Ranking antibody variants against Ribonuclease VapC

We begin with an antibody Fv that sat across helices and loops of Ribonuclease VapC from Actinomycetota, its heavy chain making most of the contact.

Here is the target: MRLLVDTSVLIKWFHDAGESELAEARAIRDAHVRSELDAHVLDLAIYEVGNVLVRALKWTARDVGDQLDDLLEIVGPPLVMSKAWLREAAVLAERHALSFYDASWAATAAALRIPLVSADRRLLAAGLAETPSAVVDQLNLKIQ

And here is the starting design: VH: QITLKESGPTLVKPTQTLTLTCTVSGFSVSDLPVHWIRQPPGKALEWLGVIWPNDDKDYNAAFMSRLTITKDNSKNQVVLTMNNMDPVDTATYYCARGGLLILEFPYWGQGTLVTVSS VL: DIQMTQSPSSLSASVGDRVTITCKASQDISNELAWYQQKPGKAPKLLIYDATSLETGVPDRFSGSGYGTDFTFTISSLQPEDIATYFCQQVEELPYTFGQGTKLEIK

Folding the sequences together gives this model.
Amino acid sequence: MRLLVDTSVLIKWFHDAGESELAEARAIRDAHVRSELDAHVLDLAIYEVGNVLVRALKWTARDVGDQLDDLLEIVGPPLVMSKAWLREAAVLAERHALSFYDASWAATAAALRIPLVSADRRLLAAGLAETPSAVVDQLNLKIQ
Amino acid sequence: QITLKESGPTLVKPTQTLTLTCTVSGFSVSDLPVHWIRQPPGKALEWLGVIWPNDDKDYNAAFMSRLTITKDNSKNQVVLTMNNMDPVDTATYYCARGGLLILEFPYWGQGTLVTVSS
Amino acid sequence: DIQMTQSPSSLSASVGDRVTITCKASQDISNELAWYQQKPGKAPKLLIYDATSLETGVPDRFSGSGYGTDFTFTISSLQPEDIATYFCQQVEELPYTFGQGTKLEIK
């Protein structure tokens, strides 16, 4: 099972902000680490995670670097969007009133014909993503 | 449930020190920064400062000479101390938190009005 | 510090009207801009973050646009419960700064 994991879920793998679905997001990470599913990310996620650590949490450069290294070890090489995917992202952004960043996740998932897992309410309301809870239920993943 | 609540005196005399406490629940102040913002009656909001998880602070330069923000991780509290209060410091004082992926403030306390008069 | 200039300072409109408020930053803030609604005696409520994105639970009649220095907030069809003061805020750099507000009234 292949899955596209957006930044809203990915950040829950290593940070607790008191928001919902932490255990579900981590069950997906653990299943990926055990090779029970294959989680993918866009390169956009690396920039977004880095920005959270720098601007929202004020981590040191060393800690930011170490966390990004760990993330890349877990997920492997991130996906890079093609010209065709970028054009589709623009279409989805206009159709669903999404930011281009959010639409890029949806366009990539559509192009690869894989589910997008997200906590972003705009993507969920547009029907373009599944919640971490829905993925855990559908795949019968263990929550620790 | 993420909540923030300000507490402290509602009346302070000129030259006295104001101490306000923000008590948070639903998250830990050891994990996420907390900001202080104030609003003079009928005026714009003014950002005062932030305390980071690692105990670093950033203050608005206009207030930094008399402003201290501290926290107690075990009580999940952030404390604002402002010295040498003046009637112009009369305002509603808020604590607030950013979102998981955004710097803007989805979470605010109810605010506490502090009146500075003799 | 980045100055946020908001206009108009007050606005009166009828239910069903389209309402537009503008906010101008003194320097480029990319998309690092919020819009808040504040009712009397209440804390601000975040409506829009990153210039264009609706916060959870915010009705579709609210929208934001802009990038860089010029930003627009729109209520597509004004409702009675939209009486409030509206503020922009930049989060590009500390100190975060707010617009002076637009007081919206229903006539």

Every structure and binding effect I describe was computed rather than measured. Numbering is sequential along each chain.

Leucines from heavy-chain CDR-H3 lay against the target's helices, while other heavy-chain residues met its H15 to E19 loop and K58. The light chain reached target R55 and R121. This design was our first running best.

Candidate 1. Heavy-chain D31L replaced an aspartate that made a backbone hydrogen bond to target H15. Predicted association was strongly disfavored relative to the running best. No reliable pose emerged. Leucine has the same backbone atoms, so the polar side chain may have mattered for the loop's shape or solvation.

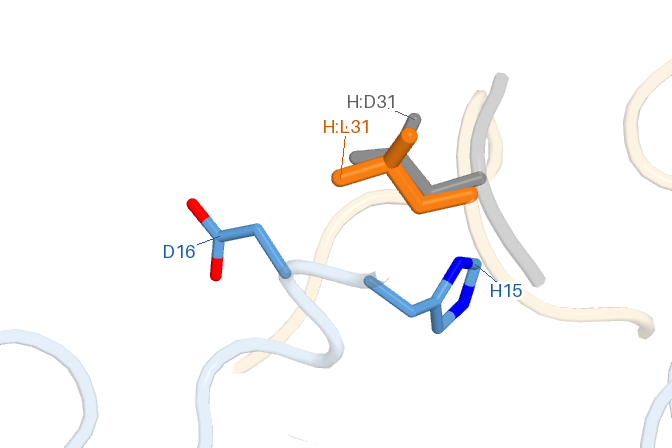
Heavy-chain D31L is shown with the old side chain gray, the new one orange, and target H15 and D16 blue. In every panel, a dashed line is a polar contact in that particular model; the text counts only contacts that most of the models share.

Candidate 2. Light-chain V91A trimmed a valine with a backbone hydrogen bond to target R55. Carrying it, the antibody was predicted to bind far more weakly than the running best. Its placement was uncertain, but perhaps valine's bulk had braced CDR-L3 for that bond.

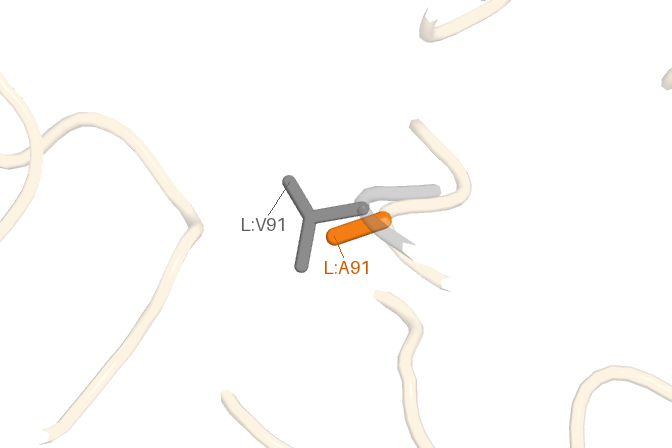
Here is light-chain V91A, with no target residue near enough to draw.

Candidate 3. Heavy-chain R97K changed an arginine that hydrogen-bonded to the backbone of target A17 and formed a salt bridge with target E19. After this mutation, computed affinity was far lower. There was no trustworthy pose. Lysine kept the charge, but probably could not serve both partners as arginine's broad guanidinium group had.

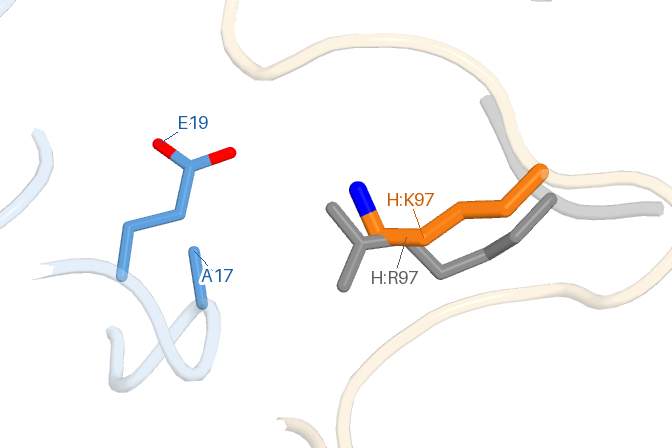
Heavy-chain R97K appears beside target A17 and E19.

Candidate 4. Heavy-chain L103I altered a leucine resting on target R55 and A56. Per the model, it probably lowered affinity sharply. The complex could not be placed with confidence. Isoleucine is as large as leucine but branches nearer the backbone, which suggests that shape mattered here.

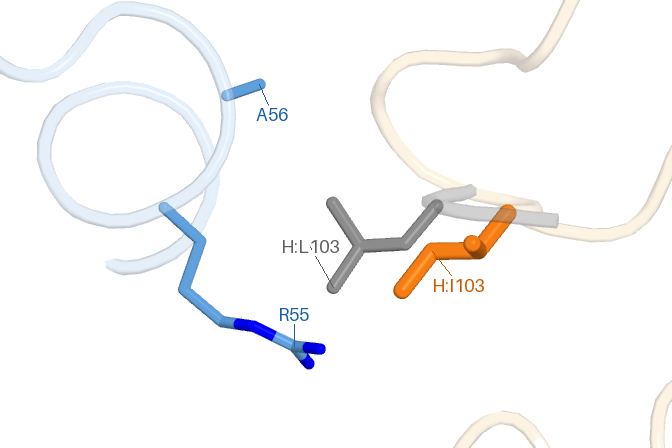
Target R55 and A56 accompany heavy-chain L103I.

Candidate 5. Light-chain V91S put a small polar residue at the position whose backbone bonded to target R55. Modelled association was heavily disfavored against the running best, and no dependable pose resulted. Alanine and serine both removed nonpolar bulk, so lost support within the antibody could explain both results.

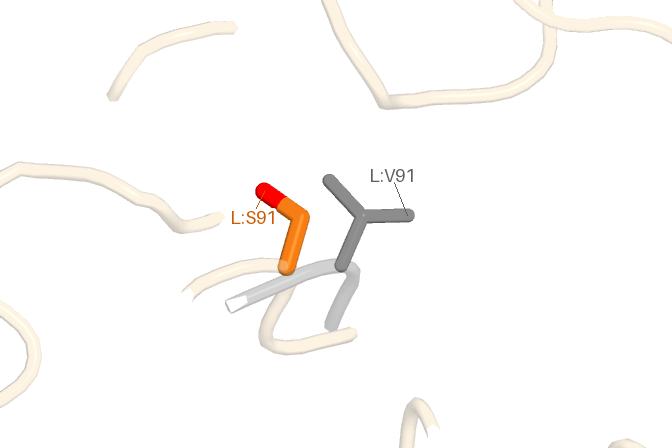
Light-chain V91S is shown, with no target residue within drawing range.

Candidate 6. Heavy-chain Y107N removed a tyrosine hydrogen-bonded to target E19. The antibody was predicted to bind about as well as the running best, and the mutation was not kept. Asparagine made no lasting target contact, and heavy-chain R97 lost its bonds to A17 and E19. Heavy-chain L100 exchanged target I11 for V52 and L57, new packing that may have offset those losses.

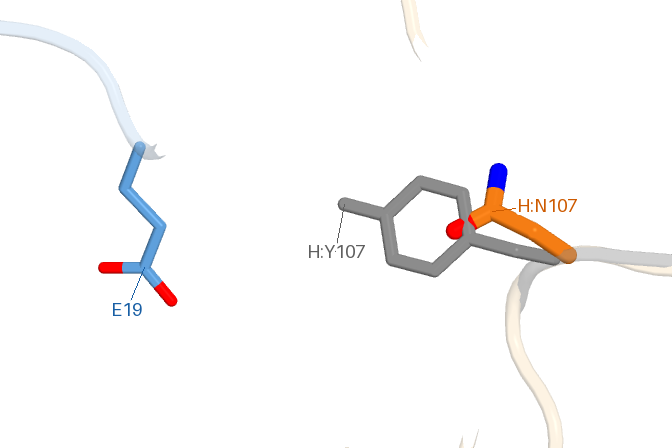
Heavy-chain Y107N is drawn with target E19.

Candidate 7. Heavy-chain W52D replaced a tryptophan lying across target A56, L57 and K58. Afterward, expected affinity was much lower, with no credible pose. Any attraction to K58 apparently could not replace a broad ring covering nonpolar surface.

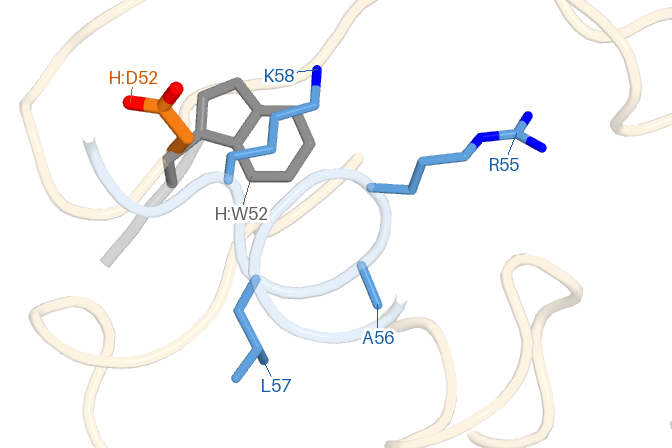
Heavy-chain W52D appears with target R55, A56, L57 and K58.

Candidate 8. Heavy-chain L100R changed a leucine nestled against target I11 and A17. The model indicated a steep fall in affinity. The new contacts were uncertain, but a long, charged side chain was probably costly to bury on that nonpolar patch.

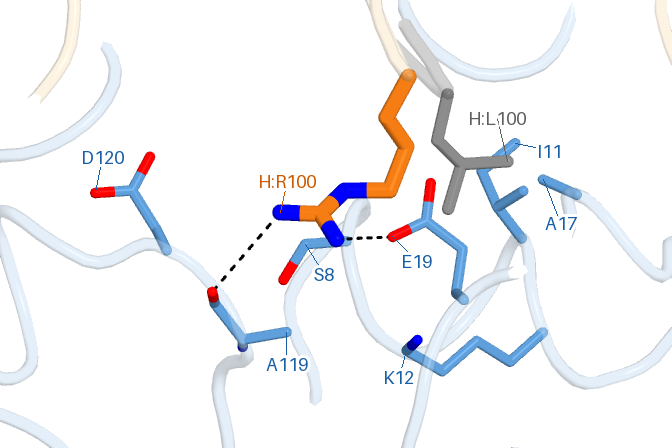
Heavy-chain L100R is shown among target residues including I11, K12, A17 and E19.

Candidate 9. Heavy-chain N54D added a negative charge where asparagine only grazed target K58. Predicted association was far less favorable than for the running best, still the starting design. No reliable pose explained why. Repulsion from nearby heavy-chain aspartates is one possibility.

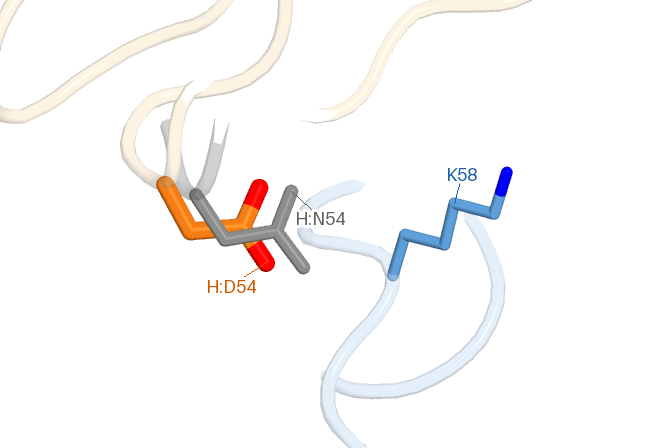
Heavy-chain N54D is laid onto the earlier design's pose, beside target K58.

Candidate 10. Heavy-chain L101M replaced a leucine touching target T7 and S8. Carrying it, the antibody was predicted to bind more strongly, and it became the running best. Methionine lay against T7. The contacts alone did not explain the gain, though a flexible, unbranched chain may have fitted the helix more comfortably.

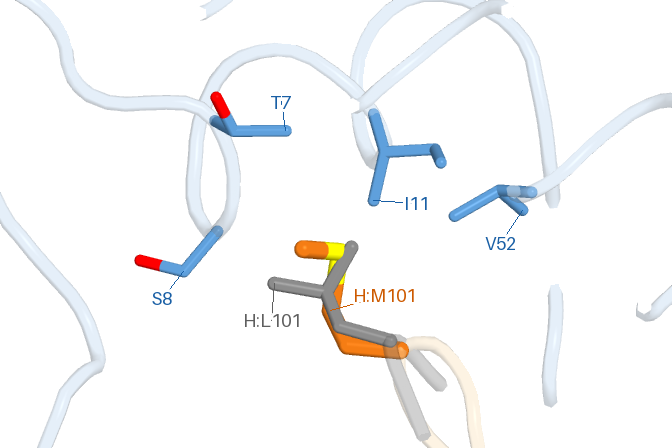
Heavy-chain L101M appears with target T7, S8, I11 and V52.

Candidate 11. Light-chain N31D changed an asparagine with no persistent target contact. After this mutation, computed affinity was higher, so it joined heavy-chain L101M in the running best. Aspartate also stayed clear of the target, but light-chain S53 gained a hydrogen bond to target R122. The benefit was probably indirect, perhaps from attraction toward the target's arginines.

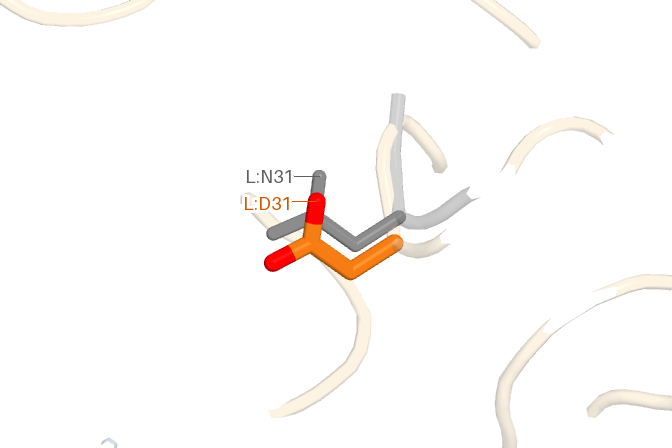
Here is light-chain N31D, too far from the target for any of its residues to appear.

Candidate 12. Light-chain E92W replaced a glutamate with a backbone hydrogen bond to target R55. Per the model, it probably lowered affinity, and it was dropped. That bond survived and heavy-chain R97 gained packing against target A17, but heavy-chain M101 lost a contact it had by then made with target V52. That loss, or the missing negative charge near R55, may have been responsible.

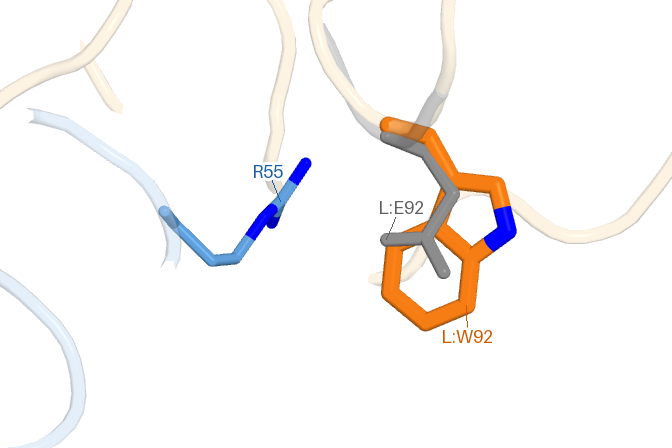
Light-chain E92W is drawn beside target R55.

Candidate 13. Light-chain E32Q neutralized a glutamate salt-bridged to target R55. Predicted association was roughly on par with the running best, which stayed unchanged. Glutamine only brushed R55, and heavy-chain M101 again lost target V52. The bridge apparently contributed little overall, perhaps because pairing charges means stripping away their water.

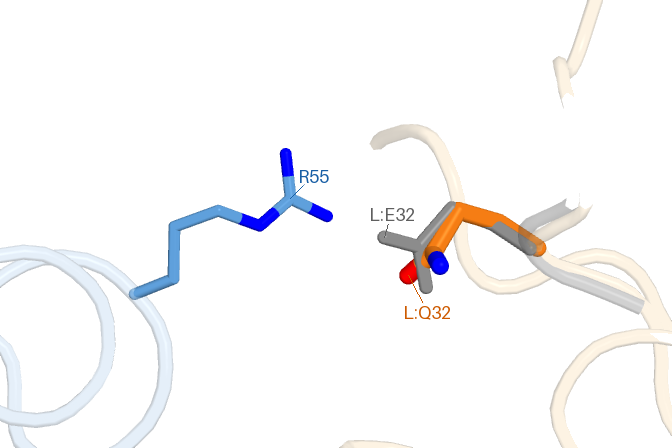
Target R55 is shown with light-chain E32Q.

Candidate 14. Light-chain E93Y changed a glutamate in marginal contact with target R55. The antibody was expected to bind more weakly than the running best, and the mutation was set aside. Tyrosine found no stable target contact. Light-chain E92 gained a salt bridge to R55, while heavy-chain Y107 lost its bond to target E19. Reduced negative charge may have contributed, though these mixed changes left the cause unclear.

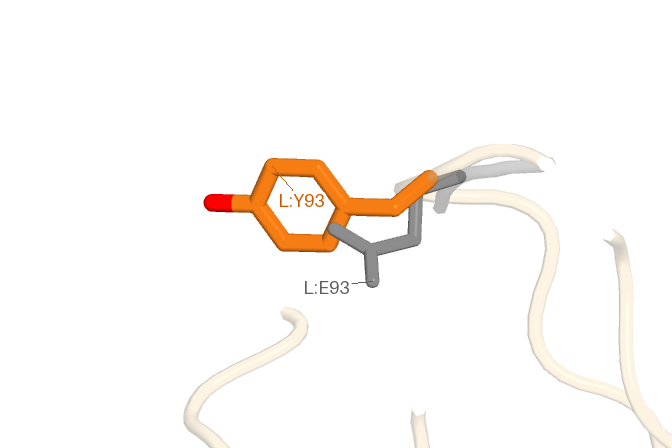
Light-chain E93Y appears with no target residue close enough to include.

Candidate 15. Heavy-chain L32M replaced a leucine then touching target H15 and A17. After this mutation, predicted affinity was higher, making it the running best. Methionine kept A17, left H15 and reached target L57, while heavy-chain R97 added packing against A17. Its longer reach plausibly let it join two nonpolar patches.

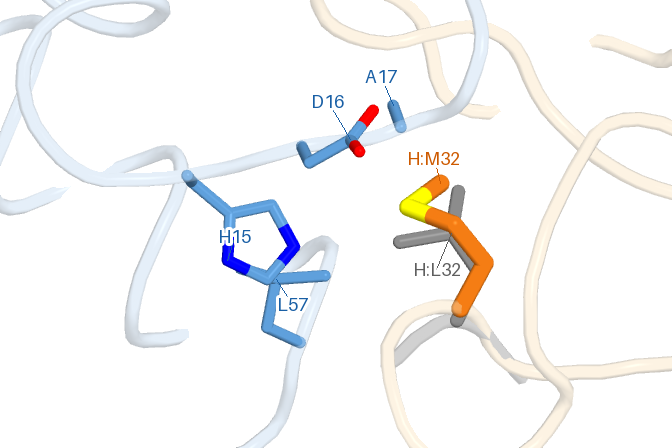
Heavy-chain L32M is shown with target H15, D16, A17 and L57.

The overall best therefore carried heavy-chain L32M/L101M and light-chain N31D. It was predicted to bind far better than the start, with a confidently modelled interface.

Here is its sequence: VH: QITLKESGPTLVKPTQTLTLTCTVSGFSVSDMPVHWIRQPPGKALEWLGVIWPNDDKDYNAAFMSRLTITKDNSKNQVVLTMNNMDPVDTATYYCARGGLMILEFPYWGQGTLVTVSS VL: DIQMTQSPSSLSASVGDRVTITCKASQDISDELAWYQQKPGKAPKLLIYDATSLETGVPDRFSGSGYGTDFTFTISSLQPEDIATYFCQQVEELPYTFGQGTKLEIK

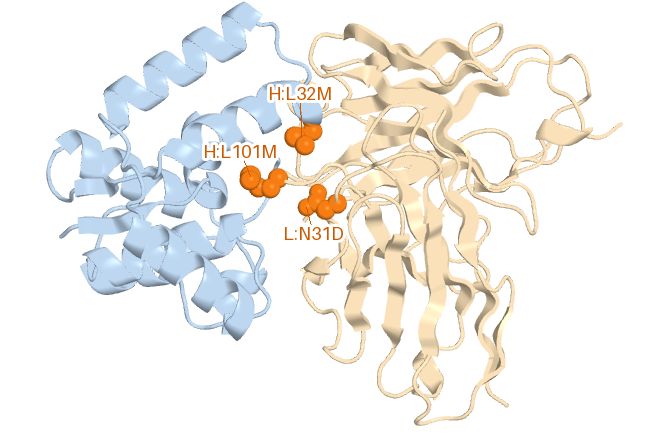
The whole final complex shows the target pale blue, the antibody pale orange, and the side chains of heavy-chain L32M/L101M and light-chain N31D as orange spheres.

So what does this target want from a binder? The predictions favored a nonpolar heavy-chain core: leucine at 100 against target I11 and A17, leucine at 103 against R55 and A56, and tryptophan at 52 over L57 and K58. They preferred flexible methionines at heavy-chain 32, spanning target A17 and L57, and at 101, which finally touched T7, S8 and V52.

Around that core, they favored heavy-chain D31 and R97 on the target's H15 to E19 loop, valine at light-chain 91, and acidic residues at light-chain 31, 92 and 93. Heavy-chain D56 and D58 paired with target K58, though neither was varied. Heavy-chain Y107 and light-chain E32 each tolerated the one replacement tried.

The predictions argued against shrinking light-chain V91 or putting aromatics at light-chain 92 and 93. On the heavy chain, they disfavored charge in the nonpolar core, leucine at 31, another acid at 54, and even the conservative-looking lysine at 97 and isoleucine at 103.